Mutating an antibody Fv against a Cyanobium DUF2555 protein

The target is a DUF2555 domain-containing protein from an unclassified Cyanobium, possibly a single domain of it: MSASITPQHLEAFDEAGVAELARRLEEDDYPSPFDGLADWHLMRALAIHRPDLARPYVHLVDQEPFDED

The starting Fv, numbered sequentially along each chain: VH: QVQLLESGAELARPGASVKLSCKASGYIFTDYNIQWVRQRPGQGLEWIGAILISFGETRYSQKFKGKATLTADTSSSTASMQLSSLASEDSAVYYCARSKDYMDYWGQGTSVTVSS VL: DIQMTQSPSSLSASLGGKVTITCKANQDIRKKLAWYQHKPGKGPRLLIYYADELHSGISSRFSGSGSGRDYSFSISNLEPEDAATYYCLQSKKIPLTFGGGTKLEIK

The two are predicted to dock like this:
């Protein structure tokens, strides 16, 4: 289900939640590239607004999402 | 019952543009993406691109960058593809499909014929 | 781009028989592969997703298998309505790419 990234959504994360998000992103654990885009945006928002949780994982969102070239 | 209703057949001159539409019903339009595929006469299926409706983002096969432009109107639950600078090789049947994980429901196709 | 080599390009089979179609990717696609049936004048129909999962409402006469780069699709107990062109599609990387298709005729 698509969801807006809100301050309430970001505040709901804990260390385990961010670690699982990072695992999915790192392992490309999605049926297609499109399914990972929402998680990419969420991790990027966490890197900005919850650096306490996202700092170990900022390398996963250092660059914008890729097109296939 | 999920339905994607595609617009009617198009006949165009070389150099013209056409806009194909794909009206969705039976599901929450913004929960899914819309992908576009074509089939030229005597050829197989070719992926064109996708519009990620909830994010307002598009992705294209490199072959179709500059040729196809994908848009969506959430108020009418309609996805559209504009094909520009039409040439004879653009004559094909064009399909839209909804997808979340996979393209699970497809329209019936729109025939585009480009003739001189 | 990921290339999908589908074989055979065409085949003919008898009612009640079984056929098998293959797709080979030029790299590991981690089962991110679907099979579609396409009949003239209609949109494609999803049969199998994630290499081996049957889509809702699809007969169990259709099956898929495979992993890595090598995938197979089978139809058992062939019926006249199985005459169609079949395609595999990989969804590991953009652009999504189809196999070349297999035209099945029922004789």
């Amino acid at each position: 289900m698509s969801a807006s990234i809100t301050p309430q959504h970001l505040e709901a994360f804990d260390e385990a939640g961010v670690a699982e998000l990072a695992r999915r992103l790192e392992e490309d654990d999605y049926p297609s590239p499109f399914d990972g885009l929402a998680d990419w945006h969420l991790m990027r928002a966490l890197a900005i607004h919850r650096p306490d949780l996202a700092r170990p994982y900022v390398h996963l969102v250092d660059q914008e999402p890729f097109d296939e070239d | 019952q999920v339905q994607l209703l595609e617009s009617g057949a198009e006949l165009a001159r070389p150099g013209a543009s056409v806009k194909l539409s794909c009206k969705a019903s039976g599901y929450i339009f913004t929960d899914y993406n819309i992908q576009w595929v074509r089939q030229r006469p005597g050829q197989g299926l070719e992926w064109i691109g996708a519009i990620l409706i909830s994010f307002g983002e598009t992705r294209y096969s490199q072959k179709f960058k500059g040729k196809a432009t994908l848009t969506a109107d959430t108020s009418s639950s309609t996805a559209s593809m504009q094909l520009s600078s039409l040439a004879s090789e653009d004559s094909a049947v064009y399909y839209c499909a909804r997808s979340k994980d996979y393209m699970d429901y497809w329209g019936q196709g729109t025939s585009v014929t480009v003739s001189s | 781009d990921i290339q999908m080599t589908q074989s055979p390009s065409s085949l003919s089979a008898s009612l009640g028989g079984k056929v098998t179609i293959t797709c080979k990717a030029n790299q590991d696609i981690r089962k991110k592969l679907a099979w579609y049936q396409h009949k003239p004048g209609k949109g494609p129909r999803l049969l199998i997703y994630y290499a081996d999962e049957l889509h809702s409402g699809i007969s169990s006469r259709f099956s898929g298998s495979g992993s890595g780069r090598d995938y197979s699709f089978s139809i058992s107990n062939l019926e006249p309505e199985d005459a169609a062109t079949y395609y595999c599609l990989q969804s590991k990387k953009i652009p999504l790419t189809f196999g070349g298709g297999t035209k099945l005729e029922i004789k």

All structures and binding outcomes here are computed predictions, not assay results.

1. Q: Is VH p.Ser99Glu/VL p.Ser91Gln predicted to hurt or help binding? A: It helps, and both mutations stay. In CDR-H3, VH Ser99 has no steady contact, whereas glutamate reaches far enough to hydrogen-bond to target Ser32, despite the like charge of nearby Asp35. In CDR-L3, VL Gln91 keeps serine's contacts with target Ser32 and the Pro31 backbone. The new bond may explain the gain, though neither mutation is tested alone.

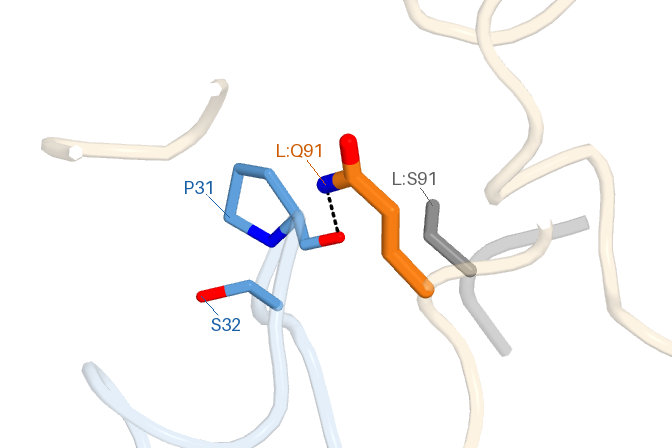
VL p.Ser91Gln beside target Pro31 and Ser32, with the old side chain gray, the new one orange and target residues blue. Only one of the repeated predictions is pictured each time, with dashes for its possible hydrogen bonds; the text goes by what most predictions agree on, which may be fewer bonds.

2. Q: Might VL p.Ile94Met be expected to bind more poorly? A: No; binding should be similar. Both hydrophobic side chains rest against target Pro33, Phe34 and Phe66, so isoleucine stays.

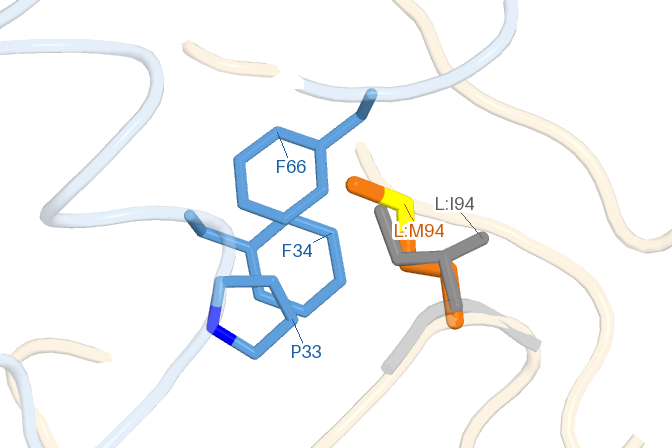
VL p.Ile94Met with target Pro33, Phe34 and Phe66.

3. Q: How does VH p.Asp101Gly/VL p.Ile94Met affect the modelled bound state? A: It is stabilised, and both are kept. VH Asp101 lies against target Pro31 but close to Asp35; glycine gives up most of that contact and removes the like charge. Since VL Met94 keeps the same partners and is neutral alone, relief of repulsion is the likelier cause.

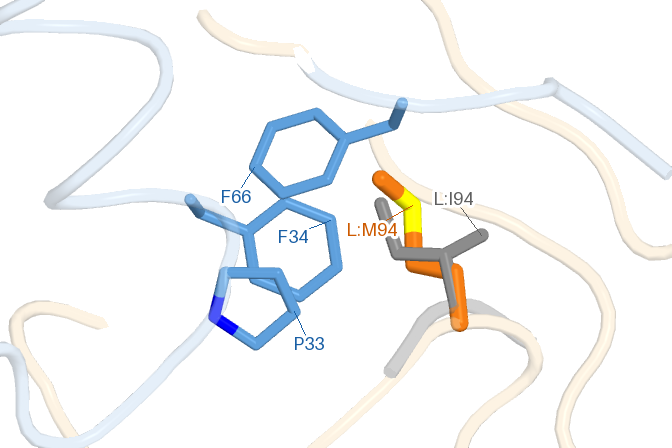
VL p.Ile94Met against target Pro33, Phe34 and Phe66.

4. Q: Weaker or stronger in prediction: the binder with VH p.Phe55Thr/p.Gly101Leu? A: Far weaker, so both are dropped. In CDR-H2, VH Phe55 spans target Ser2, Ile5, Ala38 and His41. The variant has no reliably placed complex, so losing the ring and crowding VH position 101 are only possible explanations.

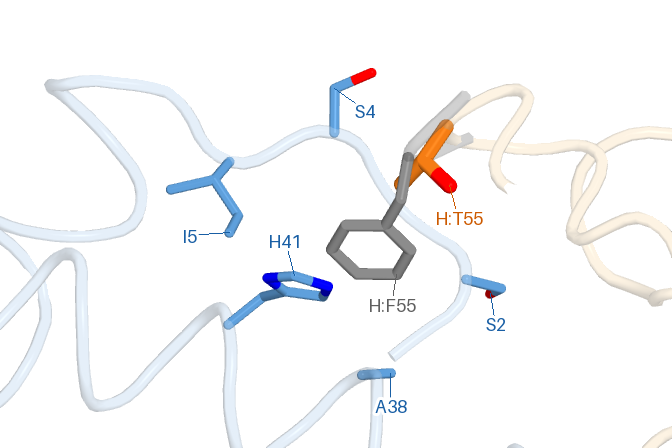
VH p.Phe55Thr with target Ser2, Ile5, Ala38 and His41.

5. Q: Does VH p.Gly101Ser/VL p.Lys93Arg hurt or help predicted binding? A: It helps, and both carry forward. Where glycine only grazes the target, VH Ser101 meets Pro31 and hydrogen-bonds to Asp35. Either side chain at VL position 93 just brushes target Pro33, and VL Lys92 loses its salt bridge to target Asp28. Serine looks the likelier contributor, though it is not isolated.

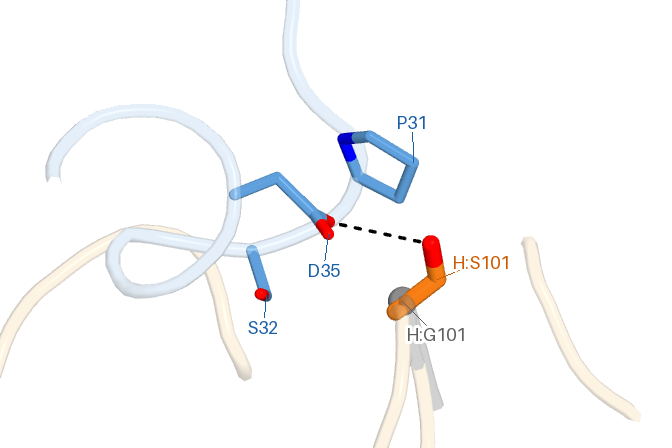
VH p.Gly101Ser with target Pro31, Ser32 and Asp35.

6. Q: Might VH p.Ser101Asp be expected to weaken binding? A: Yes, poorer binding is expected, and serine stays. Aspartate still touches target Pro31, but replaces the hydrogen bond to Asp35 with a neighbouring negative charge, which probably repels it.

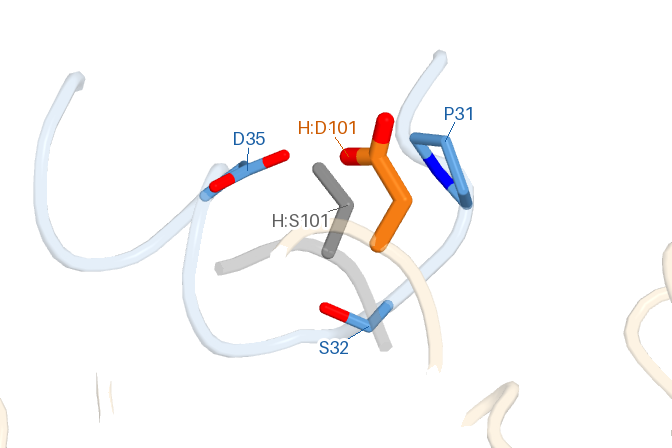
VH p.Ser101Asp beside target Pro31, Ser32 and Asp35.

7. Q: What is the computed impact of VH p.Asn33Asp/p.Leu52Ile on the bound state? A: It is destabilised, and neither is kept. VH position 33, in CDR-H1, hardly reaches target Phe34 either way. VH Ile52 adds target Phe34 to leucine's contact with Leu37, while VH Phe55 trades target Ile5 for Leu37. These mixed changes do not clearly explain the loss.

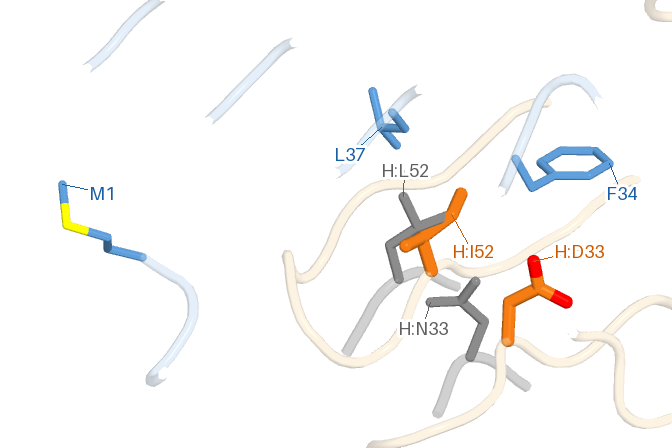
VH p.Asn33Asp/p.Leu52Ile with target Phe34 and Leu37.

8. Q: Should the binder with VH p.Thr30Pro be weaker or stronger? A: Neither, by prediction. This CDR-H1 position makes no lasting target contact with either residue, and threonine remains.

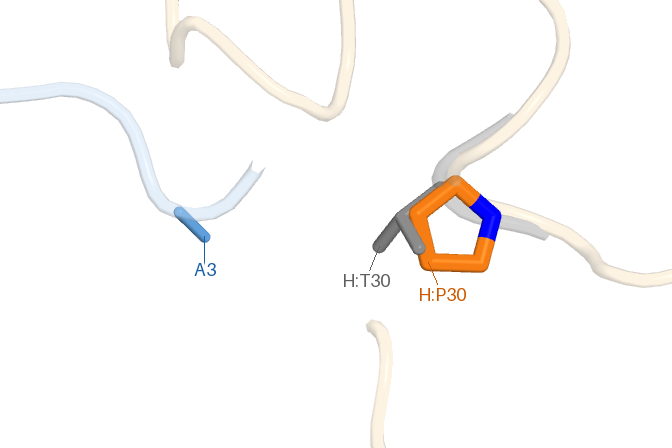
VH p.Thr30Pro with target Ala3.

9. Q: Is VH p.Ser54Asp expected to hurt or help binding? A: It helps, giving a new best design so far. VH Ser54 offers only a backbone hydrogen bond to target Ser2. Aspartate bonds to target Ser2 and Ser4 and to the backbone of Ala3 and Ser4. Its carboxylate appears well suited to the hydroxyls and amides of this N-terminal loop.

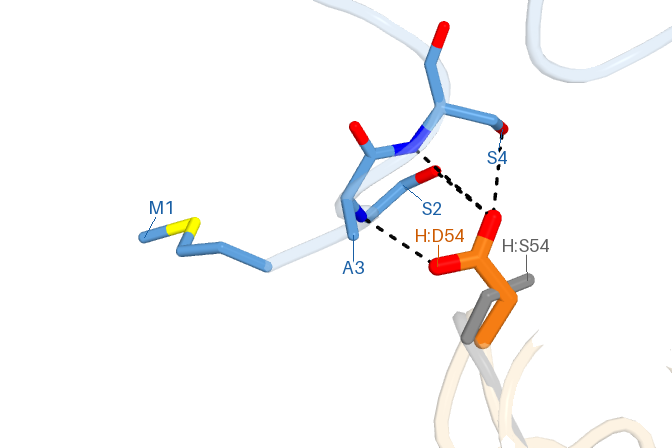
VH p.Ser54Asp with target Ser2, Ala3 and Ser4.

10. Q: Might VH p.Glu99Ser/VL p.Met94Ile be expected to bind more poorly? A: Yes, so both reversions are discarded. VH Ser99 loses glutamate's bond to target Ser32 and its packing against Phe34, and VL Gln91 loses its bond to the target Pro31 backbone. VL Ile94 covers target Pro33 and Phe34 as methionine does, which points to VH position 99 as the probable cause.

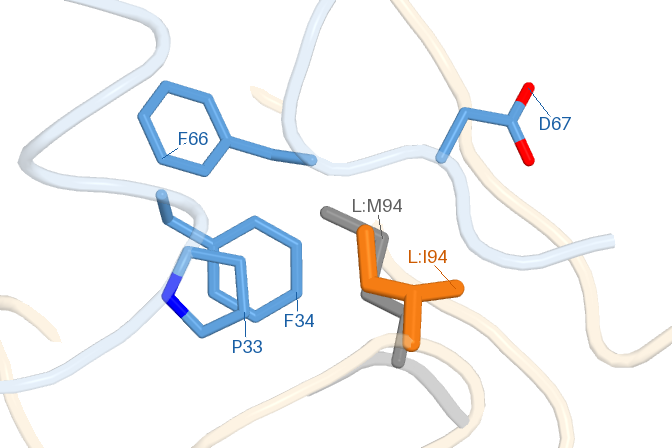
VL p.Met94Ile with target Pro33 and Phe34.

11. Q: How does VH p.Glu57Ala affect the predicted bound state? A: It is destabilised, and glutamate stays. VH Glu57 hydrogen-bonds to target His41, which alanine scarcely reaches. That bond seems to outweigh any repulsion from nearby target Glu64.

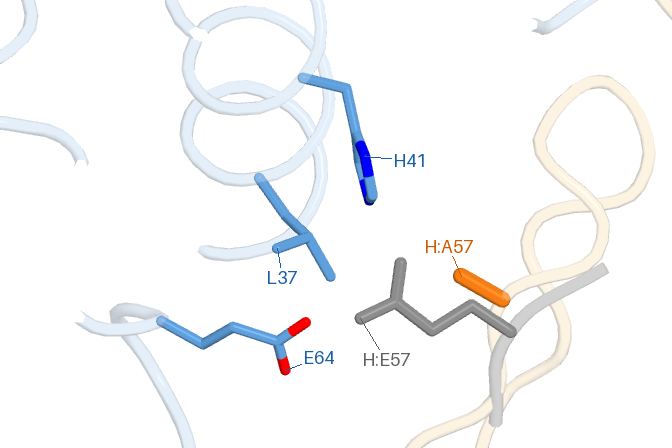
VH p.Glu57Ala with target His41 and Glu64.

12. Q: Weaker or stronger, as modelled: the binder with VH p.Glu99Pro? A: Far weaker, and it is dropped. The contacts with target Ser32 and Phe34 vanish. Serine also lacks them at a smaller apparent cost, so proline's rigid backbone may additionally distort CDR-H3.

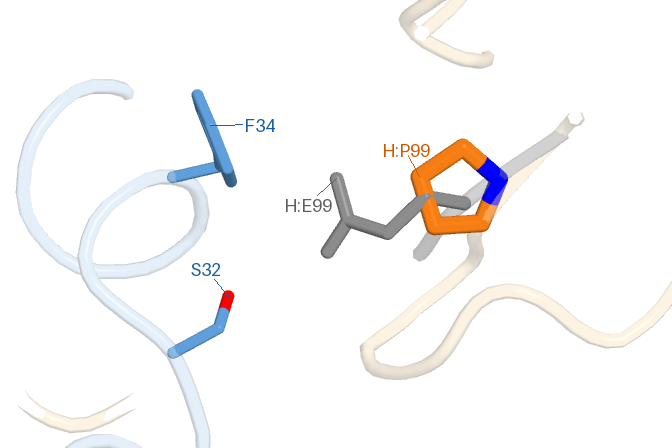
VH p.Glu99Pro with target Ser32 and Phe34.

13. Q: Does VH p.Thr58Val/VL p.Gln91Arg hurt or help computed binding? A: It hurts, and neither is retained. VH position 58 has no stable target contact before or after. VL Arg91 gives up glutamine's bond to the target Pro31 backbone and its packing against Ser32. Arginine may fit poorly here, though valine could also contribute.

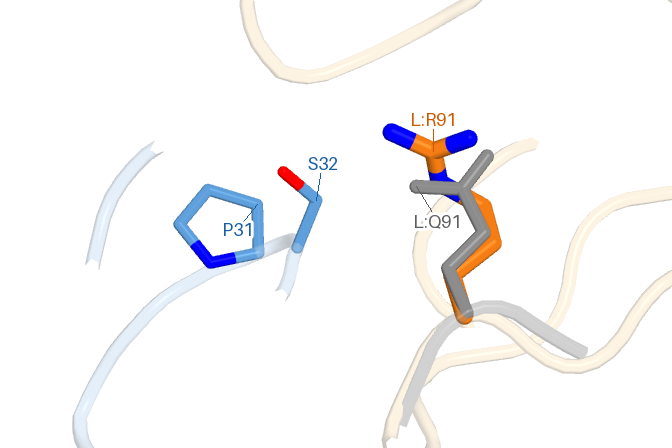
VL p.Gln91Arg with target Pro31 and Ser32.

14. Q: Might VL p.Lys92Gln be expected to weaken binding? A: No; binding should be similar, and lysine stays. Both residues only skim target Asp28 and Pro33. With the salt bridge already gone in trial 5, the charge apparently adds little.

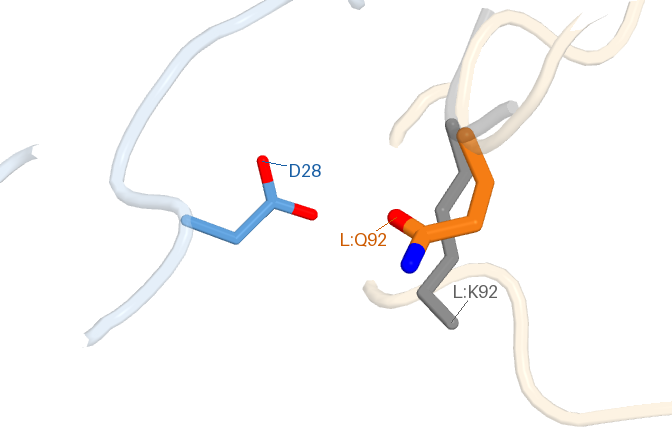
VL p.Lys92Gln with target Asp28.

15. Q: What does VH p.Arg59Thr/VL p.Leu96Asp do to the modelled bound state? A: It is greatly destabilised, and both are rejected. VH Thr59 touches target Phe34 but loses arginine's salt bridge to Glu64. VL Asp96 all but abandons leucine's packing against target Pro33 and Phe34, putting a charge beside a nonpolar patch. VL Lys32 also loses its salt bridge to target Asp28, and VL Gln91 its bond to target Pro31. Either mutation could be responsible.

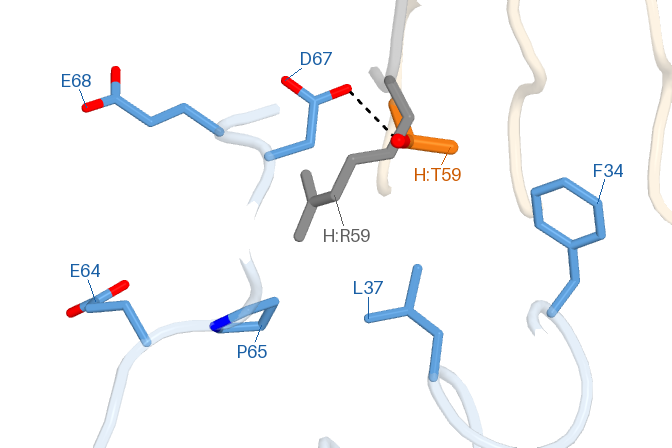
VH p.Arg59Thr with target Phe34 and Glu64.

16. Q: Is the binder with VH p.Asp54Ser/p.Phe55Leu predicted to be weaker or stronger? A: Weaker, so neither is adopted. VH Ser54 reduces the hydrogen-bond network to a backbone bond with target Ser2. VH Leu55 keeps target Ala38 and His41 but misses Ser2 and Ile5. Trial 9 suggests the reversion is costly by itself, leaving leucine's share uncertain.

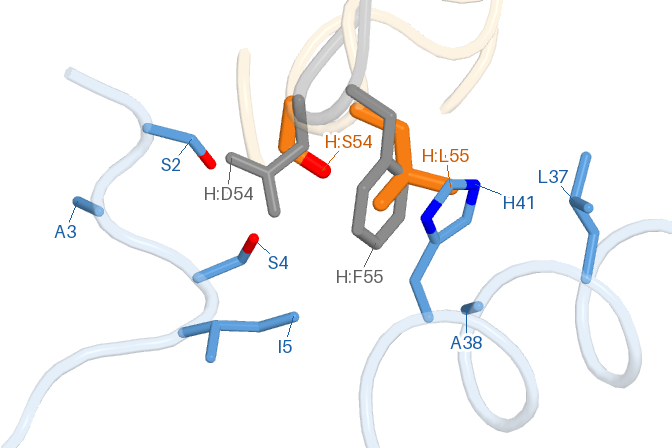
VH p.Asp54Ser/p.Phe55Leu with target Ser2, Ser4, Ile5, Ala38 and His41.

The overall best design comes from trial 9 and is predicted to bind far better than the start, with a confidently modelled interface. It carries VH p.Ser54Asp/p.Ser99Glu/p.Asp101Ser and VL p.Ser91Gln/p.Lys93Arg/p.Ile94Met: VH: QVQLLESGAELARPGASVKLSCKASGYIFTDYNIQWVRQRPGQGLEWIGAILIDFGETRYSQKFKGKATLTADTSSSTASMQLSSLASEDSAVYYCAREKSYMDYWGQGTSVTVSS VL: DIQMTQSPSSLSASLGGKVTITCKANQDIRKKLAWYQHKPGKGPRLLIYYADELHSGISSRFSGSGSGRDYSFSISNLEPEDAATYYCLQQKRMPLTFGGGTKLEIK

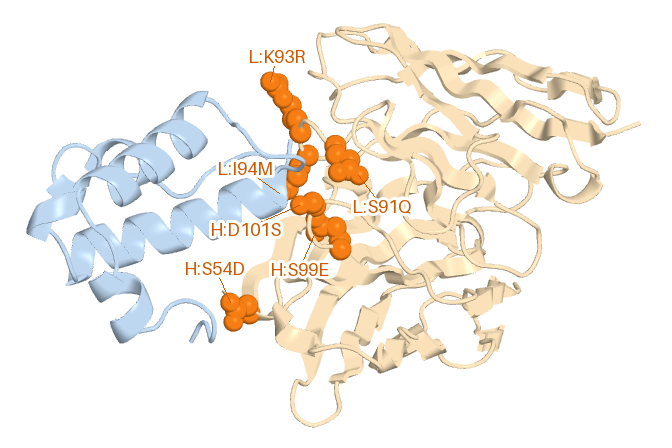
The final complex, with the target pale blue, the binder pale orange and side chains that differ from the start as orange spheres.

The predictions favor a hydrophobic cradle for target Pro33 and Phe34, formed by VH Trp47, Ala50 and Leu52, VL Leu96, and methionine or isoleucine at VL position 94. Nearby, the ring of VH Phe55 covers target Ile5, Ala38 and His41.

Around this core they favor well-placed hydrogen bonds: VH Asp54 to the target's N-terminal loop, VH Glu57 to target His41, VH Glu99 to target Ser32, VL Gln91 to the target Pro31 backbone, and a small, neutral VH Ser101 to target Asp35. VH Arg59, VH Lys65 and VL Lys32 pair with target Glu64, Glu68 and Asp28, respectively.

They disfavor aspartate at VH position 101, proline at VH 99 and alanine at VH 57. On evidence from paired mutations only, also avoid shrinking VH Phe55, losing VH Arg59, adding bulk at VH 101, or placing arginine at VL 91 or aspartate at VL 96. Although this target is acidic, the predictions welcome a carboxylate where it has a hydrogen-bond partner.